User: The target is an IclR family transcriptional regulator from Halobacteria.

Target sequence: MANRAKNPVKTTTTTFTIVEALKELDSCGVTELANHLQLPKSTVHNYLSTLEQEEYVKKEGNTYSVGIRFLELGAYARDCMQIYDIAKTEVDRLADETRELANLMIEEHGHGVYIHQAKGEQAVQVDSYVGTRVDLHATALGKSILAHLPEDRIDTIVDNHGLPQCTERTVSTREELENELELVRKRGYATDDEERLKGLRCVAAPIQTSDGRVLGAVSASGPVNRMQEEYFENELPNRVLETVNVIELNVTYS

Starting nanobody, numbered sequentially along its chain: EVQLVESGGGLVQPGGSLTLSCAASGFTISTYLMAWYRQAPGKKRELVAFIFIDGSAIYMDSVKGRFTISRDNAKNSVYLQMNSLRAEDTAVYYCAARDVTERKLSWGQGTLVTVSS

Here is the predicted structure of the unmutated complex.
């Protein structure tokens, strides 16, 4: 129950519950939303009309959907990250050179957040997109970040979010996680061997400051049949490591 | 001990060319990320070019098409070919090496390039 407000404001909580439900339902009318949330129709209508007035929800006929004004806030938050422009360029290059999917992730509130995704010529289709939030322990990106957080921060994240399994291969105990993170610290990169999604392998490495703080992580991902043996064990990790080193040097010296 | 020694700097007229060399000793560059940086008077040190272990390279925008970084692992050396030099290229040029796993950066002492008529 960490990260709870001492005195939560119900109208704020309900506002975001309604907005998230509009995203989940991919637009809907008042009656459908009220039934989904188990809220009175008049209450839902008042929130939707207020959100429409504030231009965060749009109405077309009798249906409401998430408004594009949220993009301005999201782009502002992302563009305030010093690392984004530098890392975006290098992630694009990694995707082009590997011809695979490359991602940039940061940590916020104990979640991994994709802030850039680049698709190489043969990149697999995945269900993640910019803004998608995932558990850190279940991804190569997230394990790269976790390995370089302070130990008490790692403990807090695991206490708050647990270690839910995405596949039978996902790290699911505290002991397994600590062993995996020690390996990541020693070799400088993490792997995801079908731990988030069956059939998908990833290599990731952290982006760190000169004093050792982790800023985020970069990955390259592809199907198991292209991610084999020497390529998965040496070539791709070396390429990902080179990419994060260029990012780190550009952040420090540009 | 890691050592990088730059050479080839000097005075050159605008439009001219220079080749900078960086000789490495105390380690083998074949497993290192190698780079050239420069620092103009009163400015921060800035990246000029990186060369990846596989020989591919990236460049800052202002030098693309004019500068070429290369590595010769057999000679344990890195080069920067600078063509079509401009006054704004005047700087001390530094060779840098970085172990990609340990994330440690080593610098040379620098070589001065002055572009002036």
């Amino acid at each position: 129950m960490a990260n709870r407000a001492k005195n939560p404001v119900k109208t704020t909580t309900t506002t975001f519950t309604i907005v998230e439900a509009l995203k989940e339902l991919d637009s809907c009318g008042v009656t459908e939303l009220a039934n989904h949330l188990q809220l009175p129709k008049s209450t839902v209508h008042n929130y939707l009309s207020t959100l429409e007035q504030e231009e965060y929800v749009k109405k077309e006929g009798n249906t409401y959907s998430v408004g594009i004004r949220f993009l301005e806030l999201g782009a502002y938050a992302r563009d305030c990250m010093q690392i984004y422009d530098i890392a975006k360029t290098e992630v694009d290059r990694l995707a082009d050179e590997t011809r695979e999917l490359a991602n940039l992730m940061i940590e916020e509130h104990g979640h991994g957040v994709y802030i850039h995704q680049a698709k190489g010529e043969q990149a697999v289709q995945v269900d993640s997109y910019v803004g998608t939030r995932v558990d850190l322990h279940a991804t190569a990106l997230g394990k790269s970040i976790l390995a370089h957080l302070p130990e008490d921060r790692i403990d807090t994240i695991v206490d708050n979010h647990g270690l839910p399994q995405c596949t039978e291969r996902t790290v699911s105990t505290r002991e397994e996680l600590e062993n995996e993170l020690e390996l990541v610290r020693k070799r400088g990169y993490a792997t995801d061997d079908e731990e988030r999604l069956k059939g998908l392998r990833c290599v990731a490495a952290p982006i760190q400051t000169s004093d050792g703080r982790v800023l985020g992580a970069v990955s390259a991902s592809g199907p198991v049949n292209r991610m084999q043996e020497e390529y998965f064990e040496n070539e791709l990790p070396n390429r990902v490591l080179e990419t994060v080193n260029v990012i780190e040097l550009n952040v420090t010296y540009s | 001990e890691v050592q990088l020694v730059e050479s080839g700097g000097g005075l050159v007229q605008p439009g001219g060319s220079l080749t900078l060399s960086c000789a490495a000793s105390g380690f083998t560059i074949s497993t290192y990320l190698m780079a050239w940086y420069r620092q103009a008077p009163g400015k921060k040190r800035e990246l000029v070019a990186f060369i990846f272990i596989d020989g591919s390279a990236i460049y800052m925008d202002s030098v693309k098409g004019r500068f070429t970084i290369s590595r010769d692992n057999a000679k344990n050396s890195v080069y920067l070919q600078m063509n079509s030099l401009r006054a704004e290229d005047t700087a001390v040029y530094y060779c840098a090496a970085r172990d990609v796993t340990e994330r440690k950066l080593s610098w040379g002492q620098g070589t001065l390039v002055t572009v002036s008529s």

Reply: All structures and binding outcomes here come from computational prediction, not measurement.

User: The first trial is R103H, in the binder's CDR3. What happens?

Reply: Arg103 forms a salt bridge with target Glu248 and hydrogen-bonds to Gln208 and the backbones of Gly188 and Pro206. With histidine, predicted affinity falls, and no reliable binding arrangement emerges. A shorter, mostly neutral side chain probably cannot sustain that network. The starting design remains the current lead.

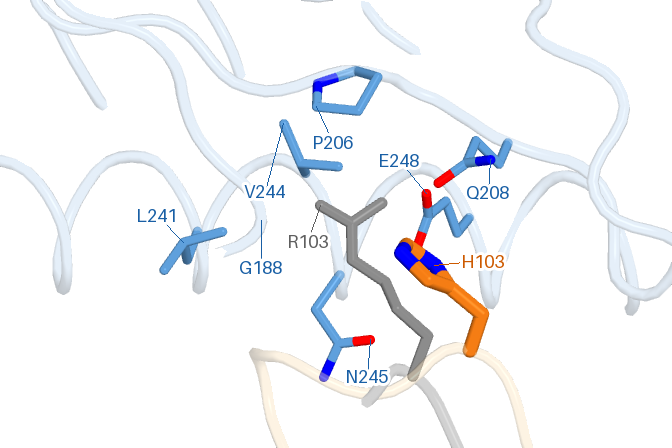
R103H, with the old side chain gray, the new one orange, and target residues including Pro206, Gln208 and Glu248 blue. In every panel, a dashed line is a polar contact in that particular model; only those that persist from model to model count as bonds in the text.

User: What about S56R in CDR2, where serine only grazes target Arg239?

Reply: Predicted affinity is essentially unchanged, so the current lead stays. Arg56 makes a salt bridge with target Glu97 but sits near the positive Arg93 and Arg239, so attraction and repulsion may cancel.

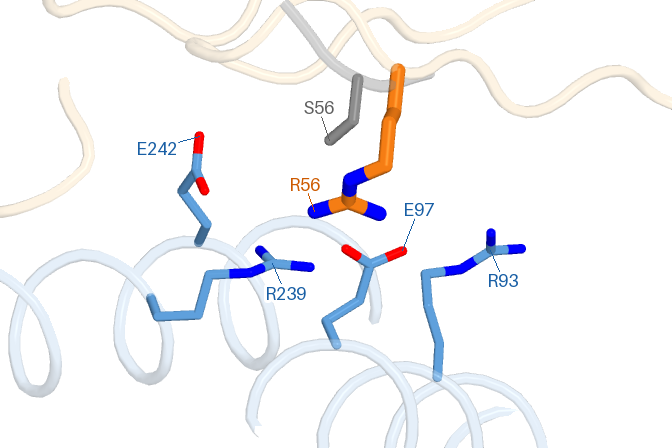
S56R with target Arg93, Glu97 and Arg239.

User: Ile53 in CDR2 rests against target Glu242 and hydrogen-bonds to it through the backbone. How does I53Y fare?

Reply: It gives a predicted loss, with the binder's placement uncertain. The aromatic ring may be too bulky for this spot.

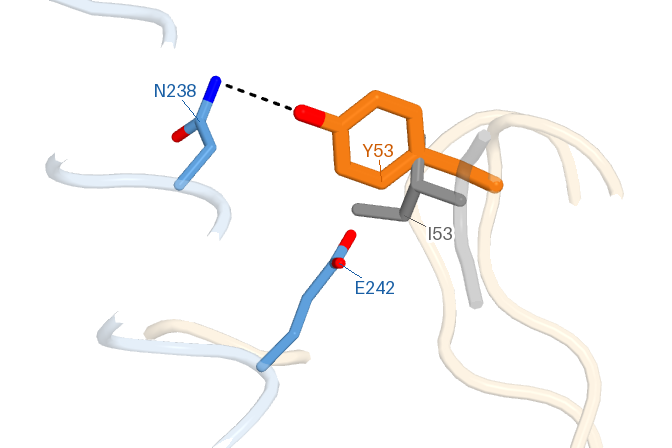
I53Y with target Asn238 and Glu242.

User: And V100Y in CDR3?

Reply: Val100 lies against target Leu241 and Glu242, with a backbone hydrogen bond to Asn245. Tyrosine is expected to reduce affinity. Its contacts are unresolved, but a broad, rigid ring plausibly crowds this target helix.

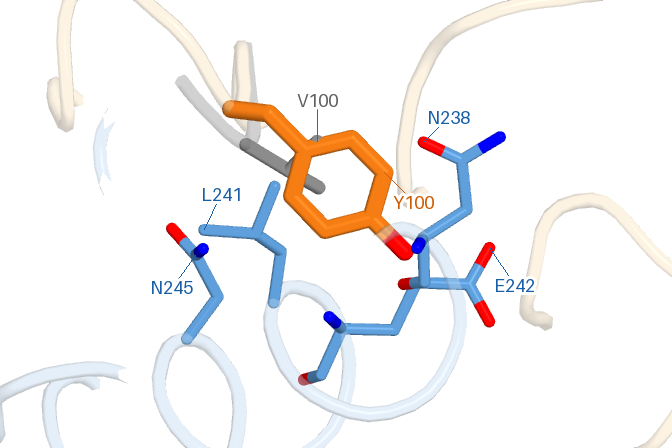
V100Y overlaid on the earlier design's pose, with target Leu241, Glu242 and Asn245.

User: What does R103P do at the arginine that pairs with target Glu248?

Reply: Predicted affinity falls, and the complex is poorly defined. Proline offers neither charge nor hydrogen-bond donors, and it may also bend CDR3.

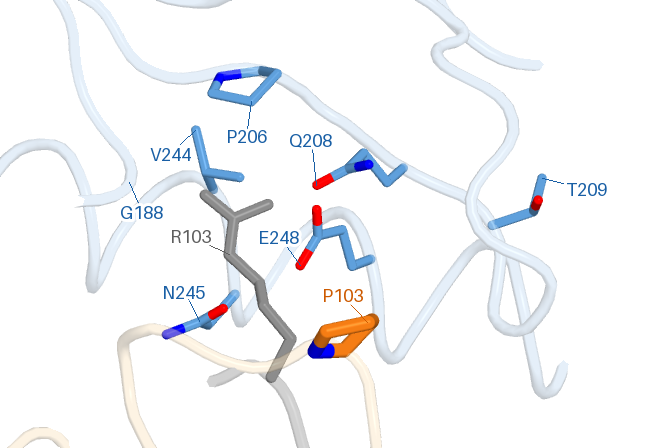
R103P with target Pro206, Gln208 and Glu248.

User: And R103N, at that same partner of target Glu248?

Reply: This is also a predicted loss, without a dependable structure. Asparagine can donate hydrogen bonds, but probably lacks the reach and charge this site favors.

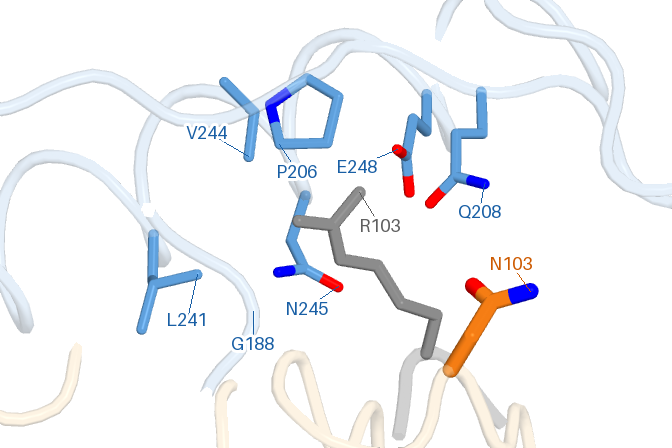
R103N overlaid on the earlier design's pose, with target Pro206, Gln208 and Glu248.

User: I53L puts an isomer in place of the isoleucine touching target Glu242. What follows?

Reply: The replacement is expected to reduce affinity, and the binder has no clear placement. Leucine branches farther from the backbone, so shape may matter, though no contacts establish the cause.

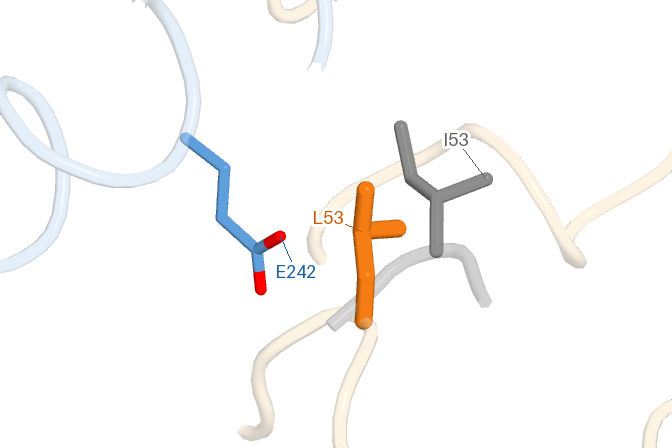
I53L with target Glu242.

User: How about R98K+D99Y in CDR3?

Reply: Arg98 forms a salt bridge with target Glu248, hydrogen-bonds to Asn245 and touches Leu249, while binder Asp99 only brushes Asn245. Predicted affinity falls for the pair, leaving no trustworthy contacts. Lysine may not reproduce arginine's bonding geometry, but the tyrosine could equally be responsible.

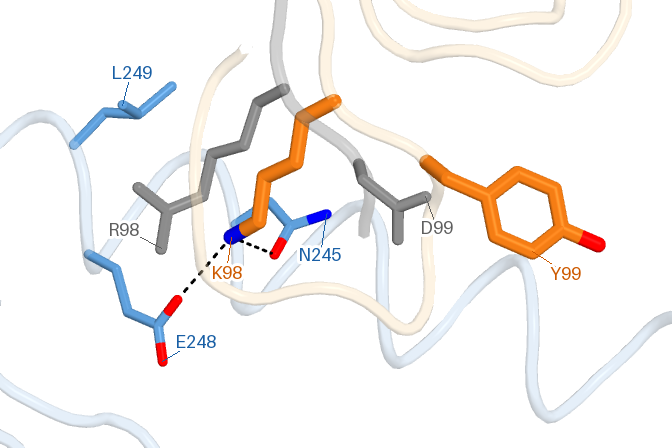
R98K+D99Y with target Asn245, Glu248 and Leu249.

User: R98H+R103Q changes the arginines that pair with target Glu248. What is the result?

Reply: A predicted loss, with an unsettled binding mode. Removing the positive charge around Glu248 is a likely cause, though this trial cannot apportion the effect.

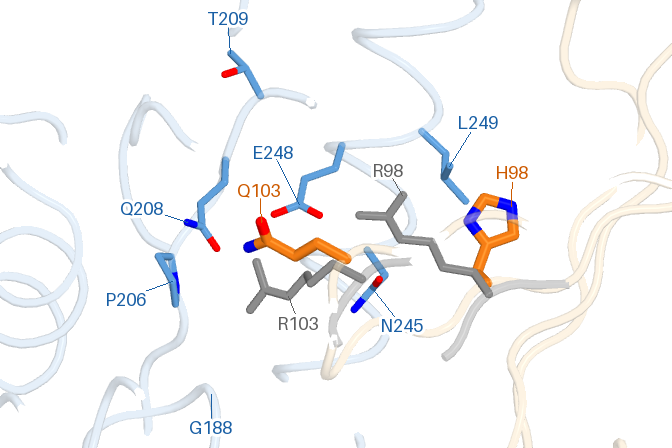
R98H+R103Q overlaid on the earlier design's pose, with target Gln208, Asn245 and Glu248.

User: What happens with L33D+F52V?

Reply: Leu33 in CDR1 touches target Asn245, and Phe52 in CDR2 lies against target Arg239, Glu242 and Val246. Together the replacements are expected to reduce affinity, and they yield no convincing complex. Aspartate may be unwelcome beside an acidic helix, or valine may leave a gap. The starting design is still the current lead.

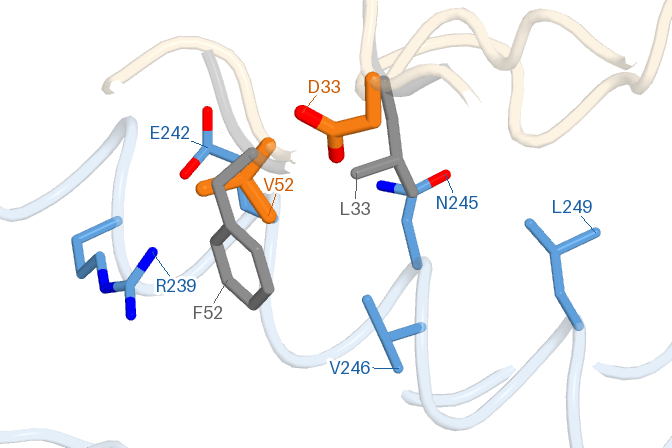
L33D+F52V overlaid on the earlier design's pose, with target Glu242, Asn245 and Val246.

User: And F52R alone, at the phenylalanine against target Arg239, Glu242 and Val246?

Reply: Predicted affinity rises sharply. Arg52 forms a salt bridge with target Glu90 and lies against Glu242 and Arg93, despite the latter's like charge. Target Arg93 also gains a salt bridge with binder Asp54 and a hydrogen bond with binder Ser56.

This polar network probably outweighs the costs: Asp54 nears the like charge of target Glu97, and binder Ile58, Arg103 and Trp107 lose some packing. The F52R variant becomes the current lead.

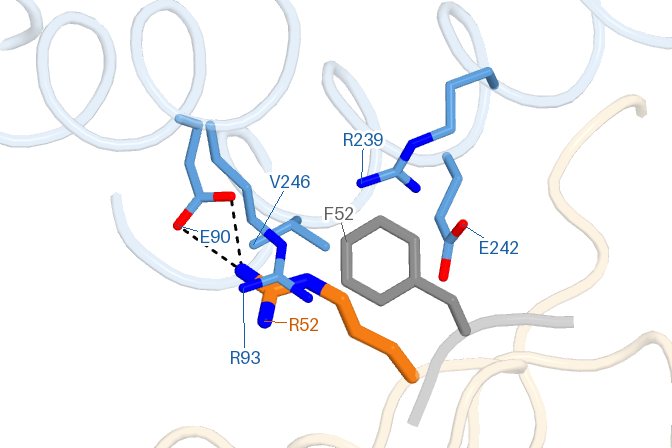
F52R with target Glu90, Arg93 and Glu242.

User: What does S56R do in this background, where Ser56 hydrogen-bonds to target Arg93?

Reply: It brings a large predicted loss. Arg56 presses against the like-charged Arg93 and the hydrogen bond disappears, although binder Arg52 gains a salt bridge with target Glu242. The contrast with the earlier trial likely arises because serine now has a bond to lose, and Arg56 finds no compensating bridge to target Glu97.

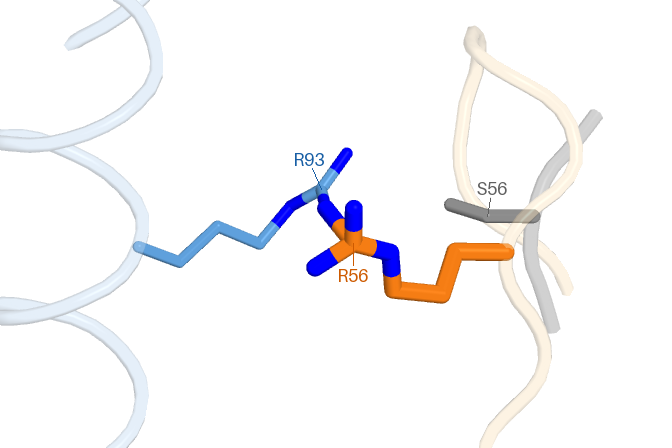
S56R with target Arg93.

User: Next is R52Y+R98W. Binder Arg52 pairs with target Glu90, and binder Arg98 with target Glu248. How does it go?

Reply: Predicted affinity falls steeply, and the binder cannot be placed reliably. Neutral aromatic rings cannot make those salt bridges, which probably explains the drop, but neither replacement is isolated here.

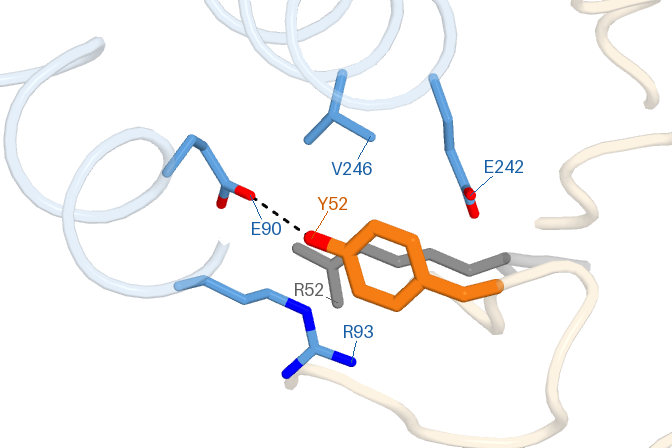
R52Y, one replacement of the pair, with target Glu90, Arg93 and Glu242.

User: What about V100M? In the current lead, Val100 touches target Leu241, Glu242 and Asn245.

Reply: Methionine is expected to enhance affinity. It keeps the packing against Glu242 and Asn245 and the backbone hydrogen bond to Asn245, but gives up Leu241. Binder Arg103 also regains packing against target Glu248. A flexible chain may follow the helix as tyrosine's ring cannot, though the contacts do not fully explain the gain. The current lead is now F52R+V100M.

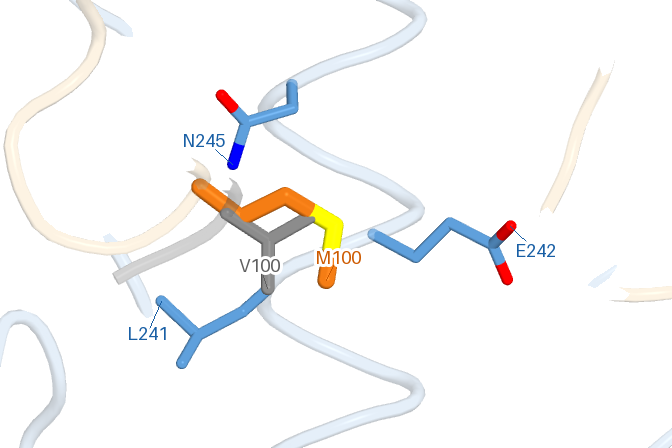
V100M with target Leu241, Glu242 and Asn245.

User: And I53P+I58G, both in CDR2?

Reply: Ile53 has its packing and backbone hydrogen bond with target Glu242, while Ile58 only skims target Glu90, Val246 and Asn250. The pair gives a predicted gain and joins the current lead.

Pro53 hardly reaches Glu242, and Gly58 has no consistent target contact. Elsewhere, binder Leu33 now touches target Leu249, binder Tyr37 hydrogen-bonds to that residue's backbone, and binder Arg45 meets target Tyr253. Binder Asp54 is no longer close to target Glu97, while Leu33 loses its contact with Glu242 and Arg103 its bond to target Gly188. A reshaped loop may seat the binder differently, but neither replacement can be credited alone.

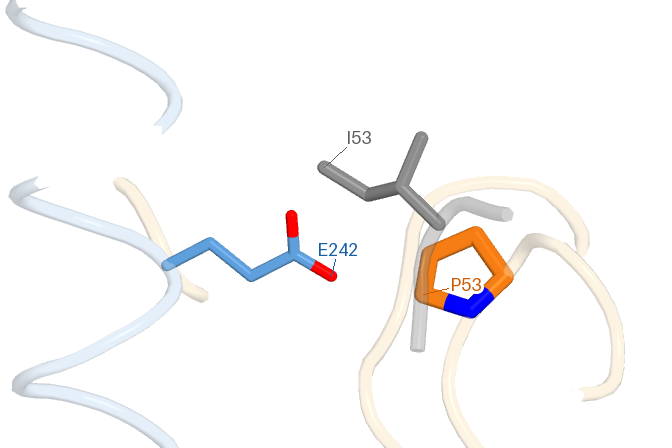
I53P, one replacement of the pair, with target Glu242.

User: Binder Arg52 now forms salt bridges with target Glu90 and Glu242. What does R52N do?

Reply: It is expected to reduce affinity greatly, and no credible arrangement emerges. Short, neutral asparagine presumably cannot link those glutamates. The current lead keeps Arg52.

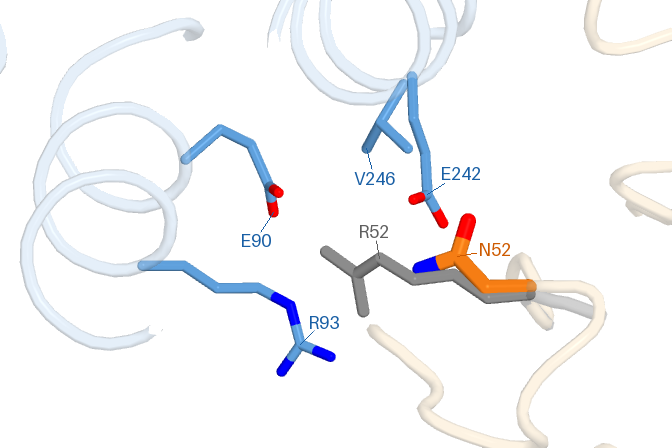
R52N overlaid on the earlier design's pose, with target Glu90, Arg93 and Glu242.

User: Which design is best overall?

Reply: The one carrying F52R+I53P+I58G+V100M, with a large predicted gain over the start and a confidently modelled interface.

Its sequence: EVQLVESGGGLVQPGGSLTLSCAASGFTISTYLMAWYRQAPGKKRELVAFIRPDGSAGYMDSVKGRFTISRDNAKNSVYLQMNSLRAEDTAVYYCAARDMTERKLSWGQGTLVTVSS

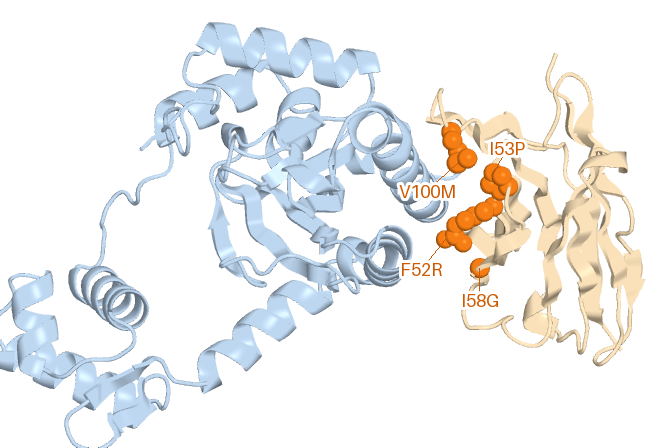
The whole final complex, with the target pale blue, the binder pale orange, and side chains that differ from the start as orange spheres.

User: What does this target want from a binder?

Reply: The predictions favor long, positive side chains facing its glutamates: binder Arg52 for target Glu90 and Glu242, and binder Arg98 and Arg103 for target Glu248. Beside target Arg93, they favor the binder's small, hydrogen-bonding Ser56. Flexible methionine suits binder position 100, and Pro53 with Gly58 is favored as a pair.

Around these, binder Leu33, Tyr37, Arg45, Leu47, Phe50, Leu105 and Trp107 cover the target's hydrophobic stretch of Val246, Leu249 and Tyr253, although none is varied alone.

The predictions argue against shortening or neutralizing the arginines at binder positions 52 and 103, and probably 98, which changes only in pairs. They also disfavor tyrosine at 100, tyrosine or leucine at 53, and arginine at 56 once Arg52 is present.